Researcher: A tyrosine sits beside a proline in a loop at this site. What protein does it belong to, and what is set against it? These are the sequences I have.

Target: MVVSPTYHQAVTRTVLSTVALLTAVALAGCSGTVEGQAVKPSASALGIRSINQVLPDITELAKVLGSPMKVGYPDGQPGGADILSGGFKGAEPAECVPVKLSGAQGTYQGARVKSAVVIEWETSTELKAFPRPFFSVQAAVVELGSHGDARDLYARASTLWQRCQGKTIVTHDVAVTGETFADNITQVSDAKGMLTAVDVQSAVGTSTSPNRYQRAFTAVSEYLVDVRVVNTAWRTGDSMNPDNAVAVAQLIASRISSPS

Starting nanobody: EVQLVESGGGVVQPGGSLRLSCAASGFPSSMYFMYWYRQAAGIERELIASISFLGSTKYADSVKGRFTISRDNSENTMYLQMNSLRAEDTGLYYCVKVFVSPFREDDITIVWGQGTLVTVSS

Predicted structure:
């Protein structure tokens, strides 16, 4: 579509919000009655905190990554299930999208989401003209109704991610020029309560170096922690720190487990 | 809001060189697809160069080997180095940035610049 430059300044945001919060269905057990779950804390016994308080500040994050960081977009405003990603239209196989995308709504389908937060951080440019590495760090934290719900959802995610090992997700019509991206899902592992993978993303029909997204997913208390890290300045021959996503997920998990 | 300002256009003789710049402001993320389009009088806009946030580049056949697109994320700036200019390169050159949300692929923001005029004449 050709648009006249004299009239062109458009910000287009398509938001498909579902009211899933009003019709919440517990997916844990799919059809079972949930009895004997962890005792609900009383309001007075629980230091009720906004879910965004489990997010590390940029100083803590910078220490873990060895790079100065800033908040990007989205900026960590808490919400319900509706702030989670609706997925990628035209991605095939669609069922594997949660492995490439942190905070995918499909991961939580049918779960009782009490609260959620999504955030992106990037390497800060304020101190260096051209930083390398240049990280993009995406995290989603989702609070479910119980510890049992979080454990069961982790197990469901582990099964899904393992089925996606070795598959390639093809996404057509990315951006204005209709680029096609291919995400090869590799190195899926479920070890020590941490689900990990490497998503190798390339632009189809080009001779580009791929991006290597590190993925980490874990359950802690009633929470799911979902992290995606990439060095967008990575080039063939550069060293890769293999565990950046795990380190960020562990930092968030520790803030949940030890809030003071 | 994201705003784009092109610069570097002008009049140049055949065989000459120009360097176009596209500076962006207002958005806190460097995760853009970035494009140069040109429009000669009486014809539709032509995509001439692109660079993804992955660093991959593409060029129209008419400019391959003569034009180089690059980006400097620390200054949120894209460049088009144009060498060996020809009369048919005359036109209005637009930069375009496309942001696709890292969480929502269907959350797309497209911003066009106002254009900078390049005239190649003897």
């Amino acid at each position: 579509m050709v648009v006249s430059p004299t009239y062109h300044q458009a910000v287009t945001r398509t938001v498909l919000s579902t009211v899933a919060l009003l019709t919440a269905v517990a997916l844990a057990g799919c059809s079972g009655t949930v009895e004997g779950q962890a005792v609900k804390p009383s309001a007075s016994a629980l230091g009720i905190r906004s879910i965004n308080q489990v997010l590390p500040d940029i100083t803590e994050l910078a220490k873990v990554l060895g790079s100065p960081m800033k908040v990007g977009y989205p900026d960590g405003q808490p919400g319900g299930a509706d702030i989670l990603s609706g997925g990628f239209k035209g991605a095939e196989p669609a069922e594997c999208v949660p492995v490439k995308l942190s905070g995918a709504q499909g991961t939580y389908q049918g779960a009782r989401v009490k609260s959620a937060v999504v955030i992106e951080w990037e390497t800060s440019t304020e101190l260096k003209a051209f930083p390398r590495p240049f990280f993009s760090v995406q995290a989603a934290v989702v609070e479910l109704g119980s510890h049992g719900d979080a454990r069961d959802l982790y197990a469901r995610a582990s099964t899904l991610w393992q089925r996606c090992q070795g598959k390639t997700i093809v996404t057509h019509d990315v951006a204005v020029t209709g680029e096609t991206f291919a995400d090869n899902i590799t190195q899926v592992s479920d070890a020590k309560g941490m689900l990990t993978a490497v998503d190798v993303q390339s632009a189809v029909g080009t001779s580009t170096s791929p991006n290597r997204y590190q993925r980490a997913f874990t359950a802690v208390s009633e929470y799911l922690v979902d992290v995606r890290v990439v060095n967008t300045a990575w080039r063939t021959g550069d060293s890769m720190n293999p565990d950046n996503a795990v380190a960020v997920a562990q930092l968030i998990a520790s803030r949940i487990s030890s809030p003071s | 809001e994201v705003q784009l300002v092109e610069s570097g256009g002008g009049v140049v003789q055949p065989g000459g060189s120009l360097r176009l710049s596209c500076a962006a402001s207002g958005f806190p993320s460097s995760m853009y697809f970035m494009y140069w389009y040109r429009q000669a009088a009486g014809i539709e806009r032509e995509l001439i160069a692109s660079i993804s946030f992955l660093g991959s580049t593409k060029y129209a056949d008419s400019v391959k080997g003569r034009f180089t697109i690059s980006r400097d994320n620390s200054e949120n700036t894209m460049y088009l180095q144009m060498n060996s200019l020809r009369a048919e390169d005359t036109g209005l050159y637009y930069c375009v940035k496309v942001f696709v949300s890292p969480f929502r692929e269907d959350d797309i923001t497209i911003v066009w610049g106002q254009g900078t005029l390049v005239t190649v004449s003897s």

Modeller: The target is a PknH-like extracellular domain-containing protein from Mycobacteroides. Every structure and outcome here is computed, plausible but unconfirmed by measurement. Numbering runs sequentially along each chain, not by an antibody scheme. Each step makes swaps in the reference, the best nanobody so far.

Researcher: What comes of P to R at position 28, in CDR1, with S to N at position 101, in CDR3?

Modeller: Predicted affinity rises, and this becomes the reference. The pose shifts, and position 28 leaves target G72 for E122 and F134. Binder N101 rests against target Y73 and P74, where serine had no lasting contact. Either swap could be responsible.

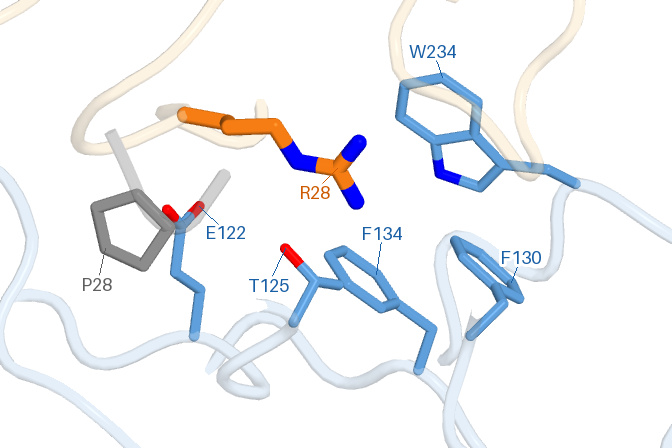
P to R at position 28 near target E122 and F134, with the old binder laid onto the new pose, the old side chain gray, the new orange and target residues blue. Here and below, any dashes link polar atoms that lie close in one sampled model; a bond that most other predictions lack is treated as absent in the text.

Researcher: And F to M at position 33, in CDR1, with D to Q at position 107, in CDR3?

Modeller: A predicted loss. In the reference, F33 lies against target V174, A175, E179 and F181, while binder D107 hydrogen-bonds to target Y73. The variant cannot be placed reliably, so its contacts offer no explanation.

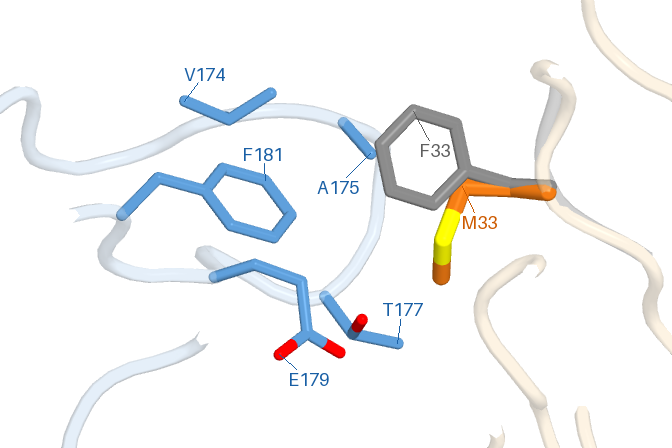
F to M at position 33, laid onto the earlier pose beside target V174, A175 and F181.

Researcher: What about R to K at position 104 and D to E at position 107, both in CDR3?

Modeller: Predicted affinity is about level, so the reference stays. Both swaps conserve charge. Despite a shifted pose and less packing, K104 keeps the hydrogen bond to the target's D82 backbone and E107 the one to target Y73, which may be why little changes.

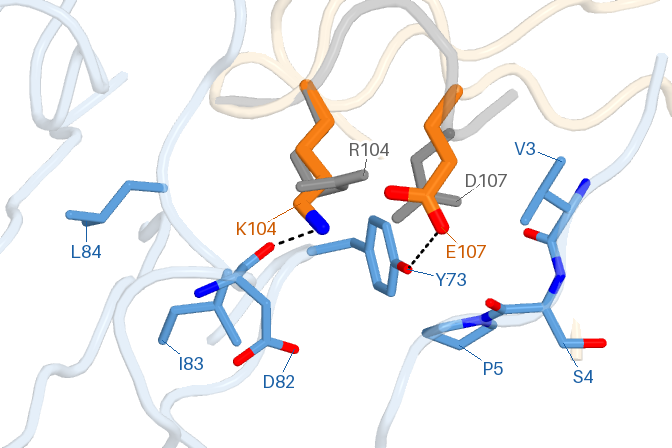
R to K at position 104 and D to E at position 107, with target Y73, D82 and I83.

Researcher: Staying in CDR3, F to L at position 103 and I to L at position 108?

Modeller: That is a poorer predicted binder. F103 nestles among target P74, S102, V118, I119, Q138 and A139. In a shifted pose, leucine reaches only P74 and V118 of these, probably underfilling the pocket. Binder position 108, previously free, just grazes target V176.

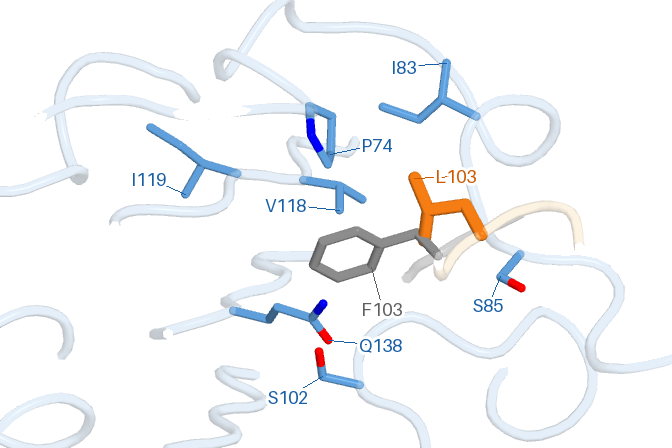
F to L at position 103, among target P74, V118, I119 and Q138.

Researcher: How does F to N at position 27, in CDR1, fare with E to V at position 105, in CDR3?

Modeller: Predicted affinity falls. Position 27 only brushes the target either way. Valine still meets target G87 and F88, but its side chain cannot make glutamate's hydrogen bond to the target's K89 backbone, a plausible cost.

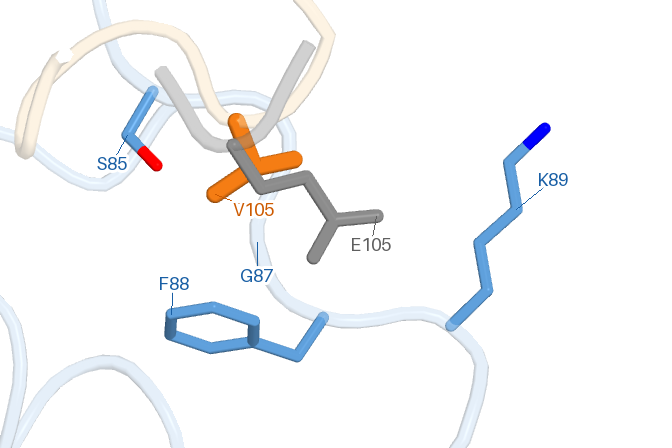
E to V at position 105, beside target G87, F88 and K89.

Researcher: Take R to M at position 28, R to K at position 104 and I to T at position 110, in CDR3.

Modeller: A predicted gain, and all three carry forward. The pose shifts, and M28 trades arginine's contacts with target E122 and F134 for packing and a backbone hydrogen bond with target Y73. Binder F27 now meets target E122, and binder S30 bonds to target E120. K104 loses its bond to target D82 and T110 has no stable contact, so the CDR1 rearrangement seems the likelier cause, though it is not isolated.

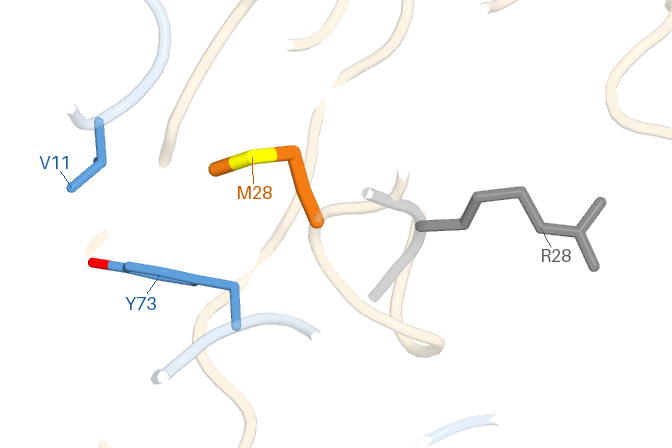
R to M at position 28 with target V11 and Y73, the old binder laid onto the new pose.

Researcher: What of F to H at position 27, S to T at position 52, in CDR2, and N to H at position 101?

Modeller: Predicted affinity falls sharply. F27 lay against target K70, G72 and E122, and the smaller, more polar histidine keeps only E122. Binder S30 also loses its bonds to target E120. H101 retains asparagine's partners and T52 gains target E179 and F181, so a loosened CDR1 may be the problem.

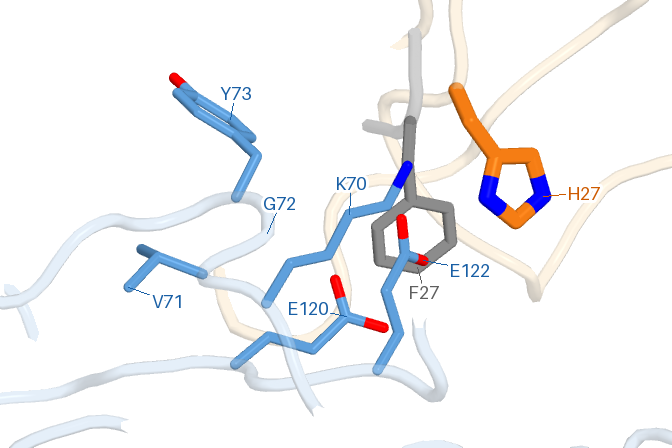
F to H at position 27, near target K70, G72 and E122.

Researcher: And S to T at position 30, F to H at position 33 and G to F at position 55, across CDR1 and CDR2?

Modeller: The result is a poorer predicted binder. As the pose shifts, position 30 moves from target E120 and S136 to E122 and F134, and binder F55 reaches target W234. H33 meets only target V176, giving up V174, A175 and F181, a hydrophobic patch that probably suits phenylalanine better.

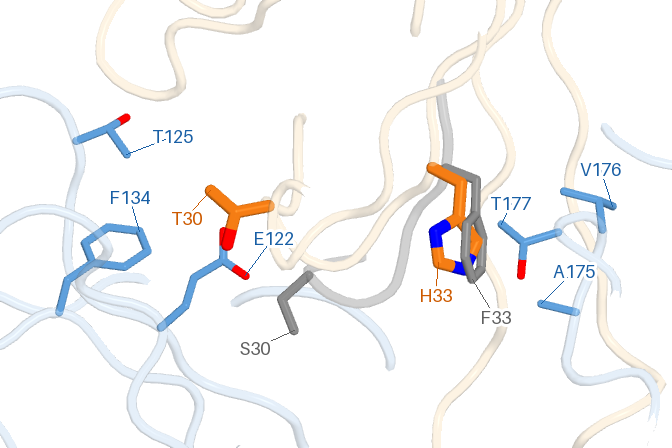
S to T at position 30 and F to H at position 33 near target E122, F134 and V176, the old binder laid onto the new pose.

Researcher: How about F to W at position 27, D to E at position 107 and T to R at position 110?

Modeller: This step is a predicted loss. Tryptophan covers target G72 and Y73 but leaves K70 and E122, and binder M28 loses target Y73, perhaps displaced by the larger ring. Binder E107 keeps its hydrogen bond without aspartate's packing, and position 110 stays unengaged.

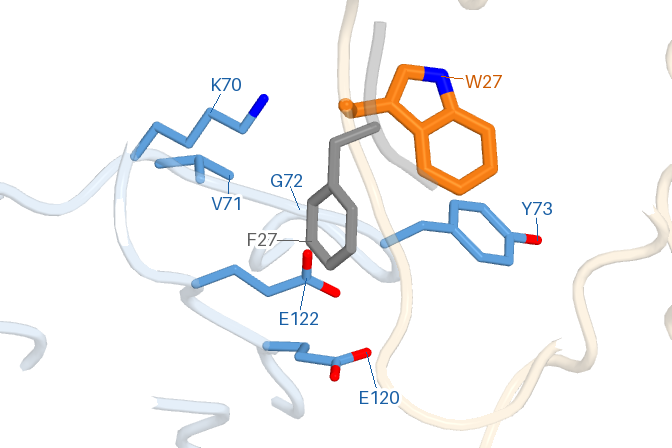
F to W at position 27, with target K70, G72, Y73 and E122.

Researcher: What follows from F to W at position 103 with D to T at position 107?

Modeller: Predicted affinity falls. Tryptophan stays in the pocket but loses target I119, A139 and the backbone bonds to S85, suggesting that extra bulk fits poorly. Threonine also gives up aspartate's hold on target Y73, so the cost may be shared.

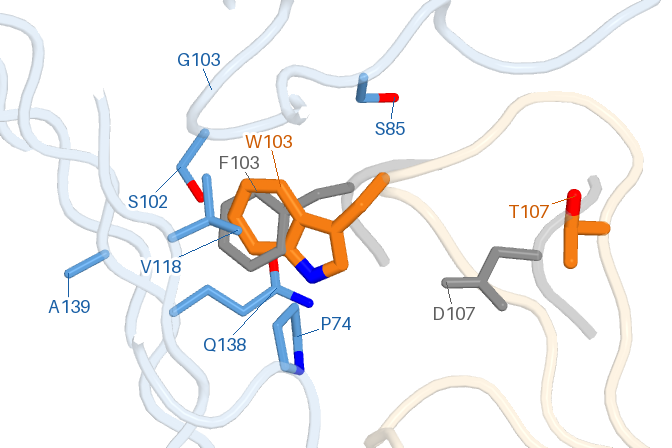
F to W at position 103 and D to T at position 107, with target P74, S85, V118 and Q138.

Researcher: And P to W at position 102, in CDR3, with T to N at position 110?

Modeller: A large predicted loss. Proline sat against target P74 and Q138, whereas tryptophan turns to target F88 and L101. Binder M28 also loses its backbone bond with target Y73. Position 110 still has no steady partner, so I suspect the loop depends on proline's compact, rigid ring.

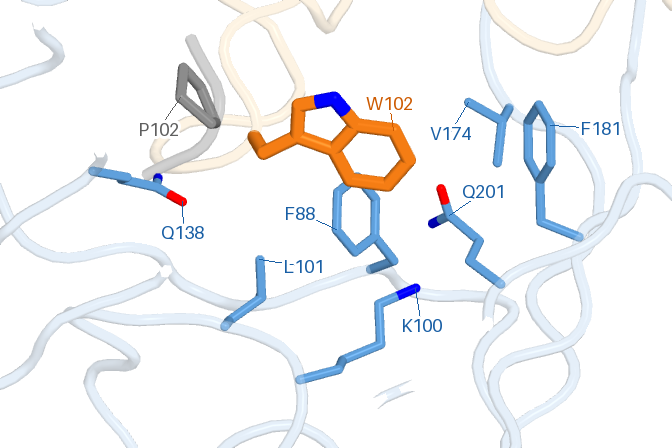
P to W at position 102, near target F88, L101 and Q138.

Researcher: What about P to N at position 102 with F to Y at position 103?

Modeller: It is a far poorer predicted binder. N102 keeps target Q138 but exchanges P74 for L101. Y103 gains target I83 while losing S102, I119, Q138 and A139. The hydroxyl may be hard to bury, and the loop may slacken without proline.

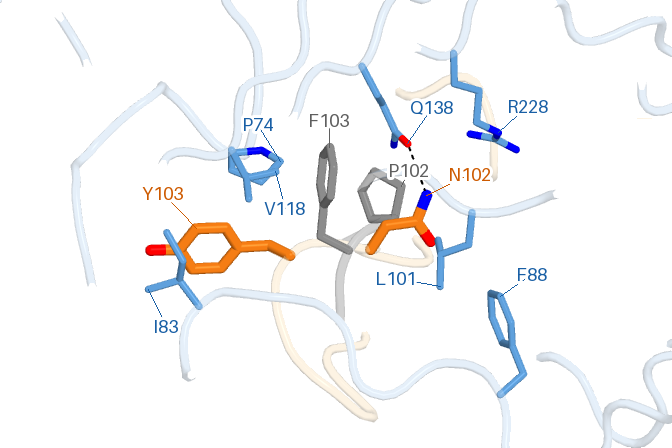
P to N at position 102 and F to Y at position 103, among target P74, I83, L101 and V118.

Researcher: How does F to Y at position 27 fare with V to E at position 98, in CDR3?

Modeller: It is a better predicted binder and becomes the reference. Y27 lies against target G72, Y73, E120 and E122, adding hydrogen bonds to E120 and the Y73 backbone. Binder M28 leaves target Y73 and gains F134, while the binder's S29 backbone bonds to target E122. E98 only skims target A175 and V176, so tyrosine's hydroxyl is the likelier contributor, though the swaps come together.

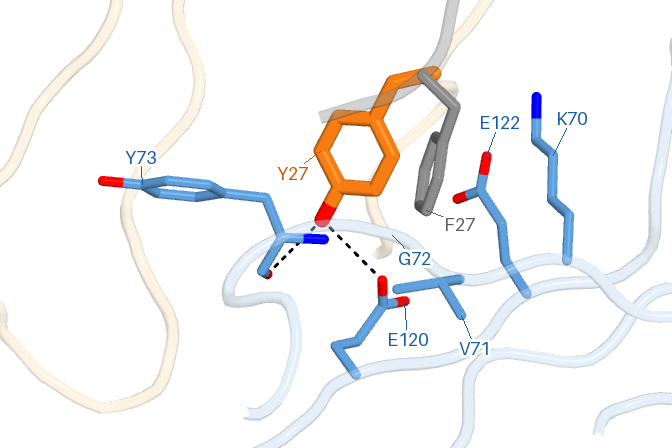
F to Y at position 27, beside target G72, Y73, E120 and E122.

Researcher: Take L to S at position 54, in CDR2, with E to Y at position 105.

Modeller: Predicted affinity falls steeply, and the pose shifts. Leucine covered target F181, Q201, S202, A203 and N211, a surface that little serine scarcely reaches. Y105 meets target F88 and L101 but lacks glutamate's bonds to the target's F88 and K89 backbone. Both losses probably matter.

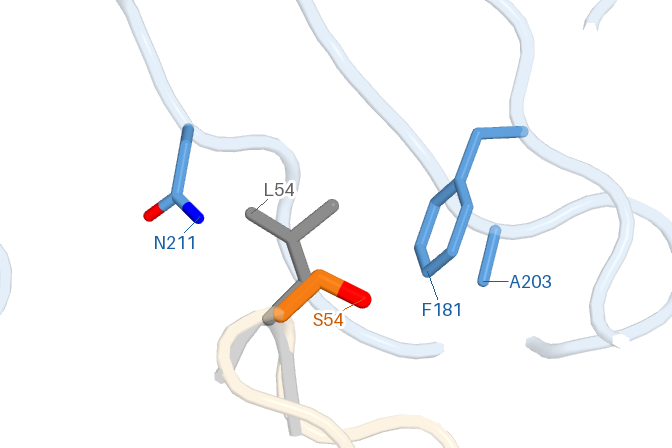
L to S at position 54 near target F181, A203 and N211, the old binder laid onto the new pose.

Researcher: What of S to H at position 56, in CDR2, E to Y at position 98 and E to W at position 105?

Modeller: The predicted loss is large. H56 touches target A203 instead of bonding to E179, and W105 keeps glutamate's packing without its hydrogen bonds. Y98 gains target V176, but binder Y27 loses target E120 and E122. Added rings seem a poor substitute for these polar contacts.

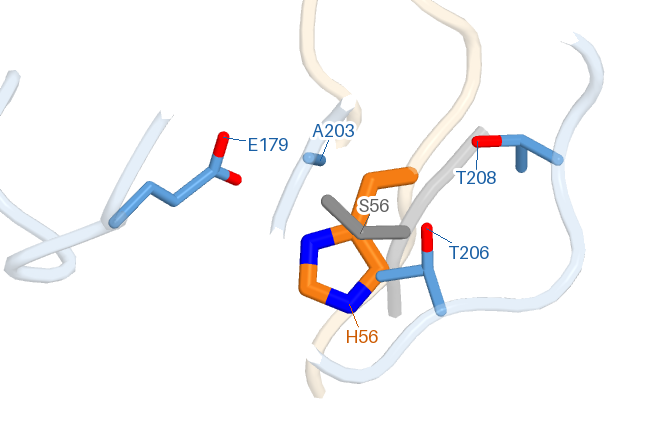
S to H at position 56, with target E179, A203 and T206.

Researcher: And S to K at position 50, in CDR2, with D to V at position 107?

Modeller: That makes a much poorer predicted binder. Where serine hardly reached, lysine bonds to target T177 and forms a salt bridge with E179. But V107 loses target Y73, and binder Y27 loses target E120, which apparently outweighs the new charge pair.

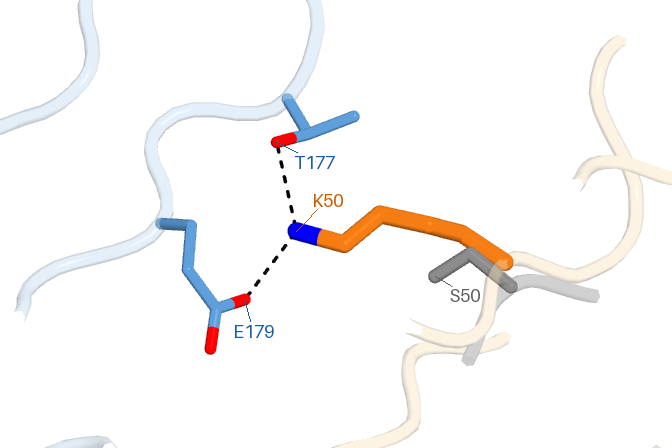
S to K at position 50, beside target T177 and E179.

Researcher: Which design ranks highest overall?

Modeller: The reference carrying Y27, M28, E98, N101, K104 and T110. It is a far better predicted binder than the start, with a moderately confident modelled interface.

Its sequence: EVQLVESGGGVVQPGGSLRLSCAASGYMSSMYFMYWYRQAAGIERELIASISFLGSTKYADSVKGRFTISRDNSENTMYLQMNSLRAEDTGLYYCVKEFVNPFKEDDITTVWGQGTLVTVSS

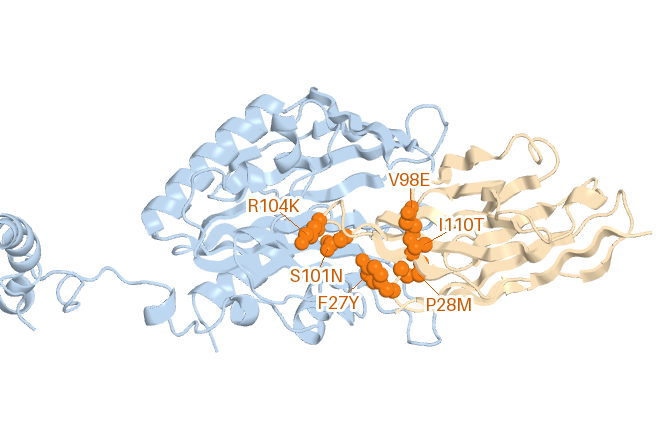
The whole final complex, target pale blue and binder pale orange, with side chains that differ from the start as orange spheres.

Researcher: So what does this target want from a binder?

Modeller: In CDR3, the predictions favor proline at 102 and phenylalanine at 103 for the pocket around target P74, V118 and Q138. They favor asparagine at 101 and an acidic side chain at 107 against target Y73, and glutamate at 105 for the target's F88 and K89 backbone. In CDR1, they favor tyrosine at 27, which both packs and hydrogen-bonds, beside methionine at 28. Hydrophobic binder F33 and L54 cover target F181, while small, polar binder S56 bonds to target E179.

Since the swaps come in groups, each preference is an inference. The predictions argue against resizing the ring at 103, replacing proline at 102, putting polar residues at 33 or 54, or trading the hydrogen bonds at 56, 105 and 107 for bulk or hydrophobicity.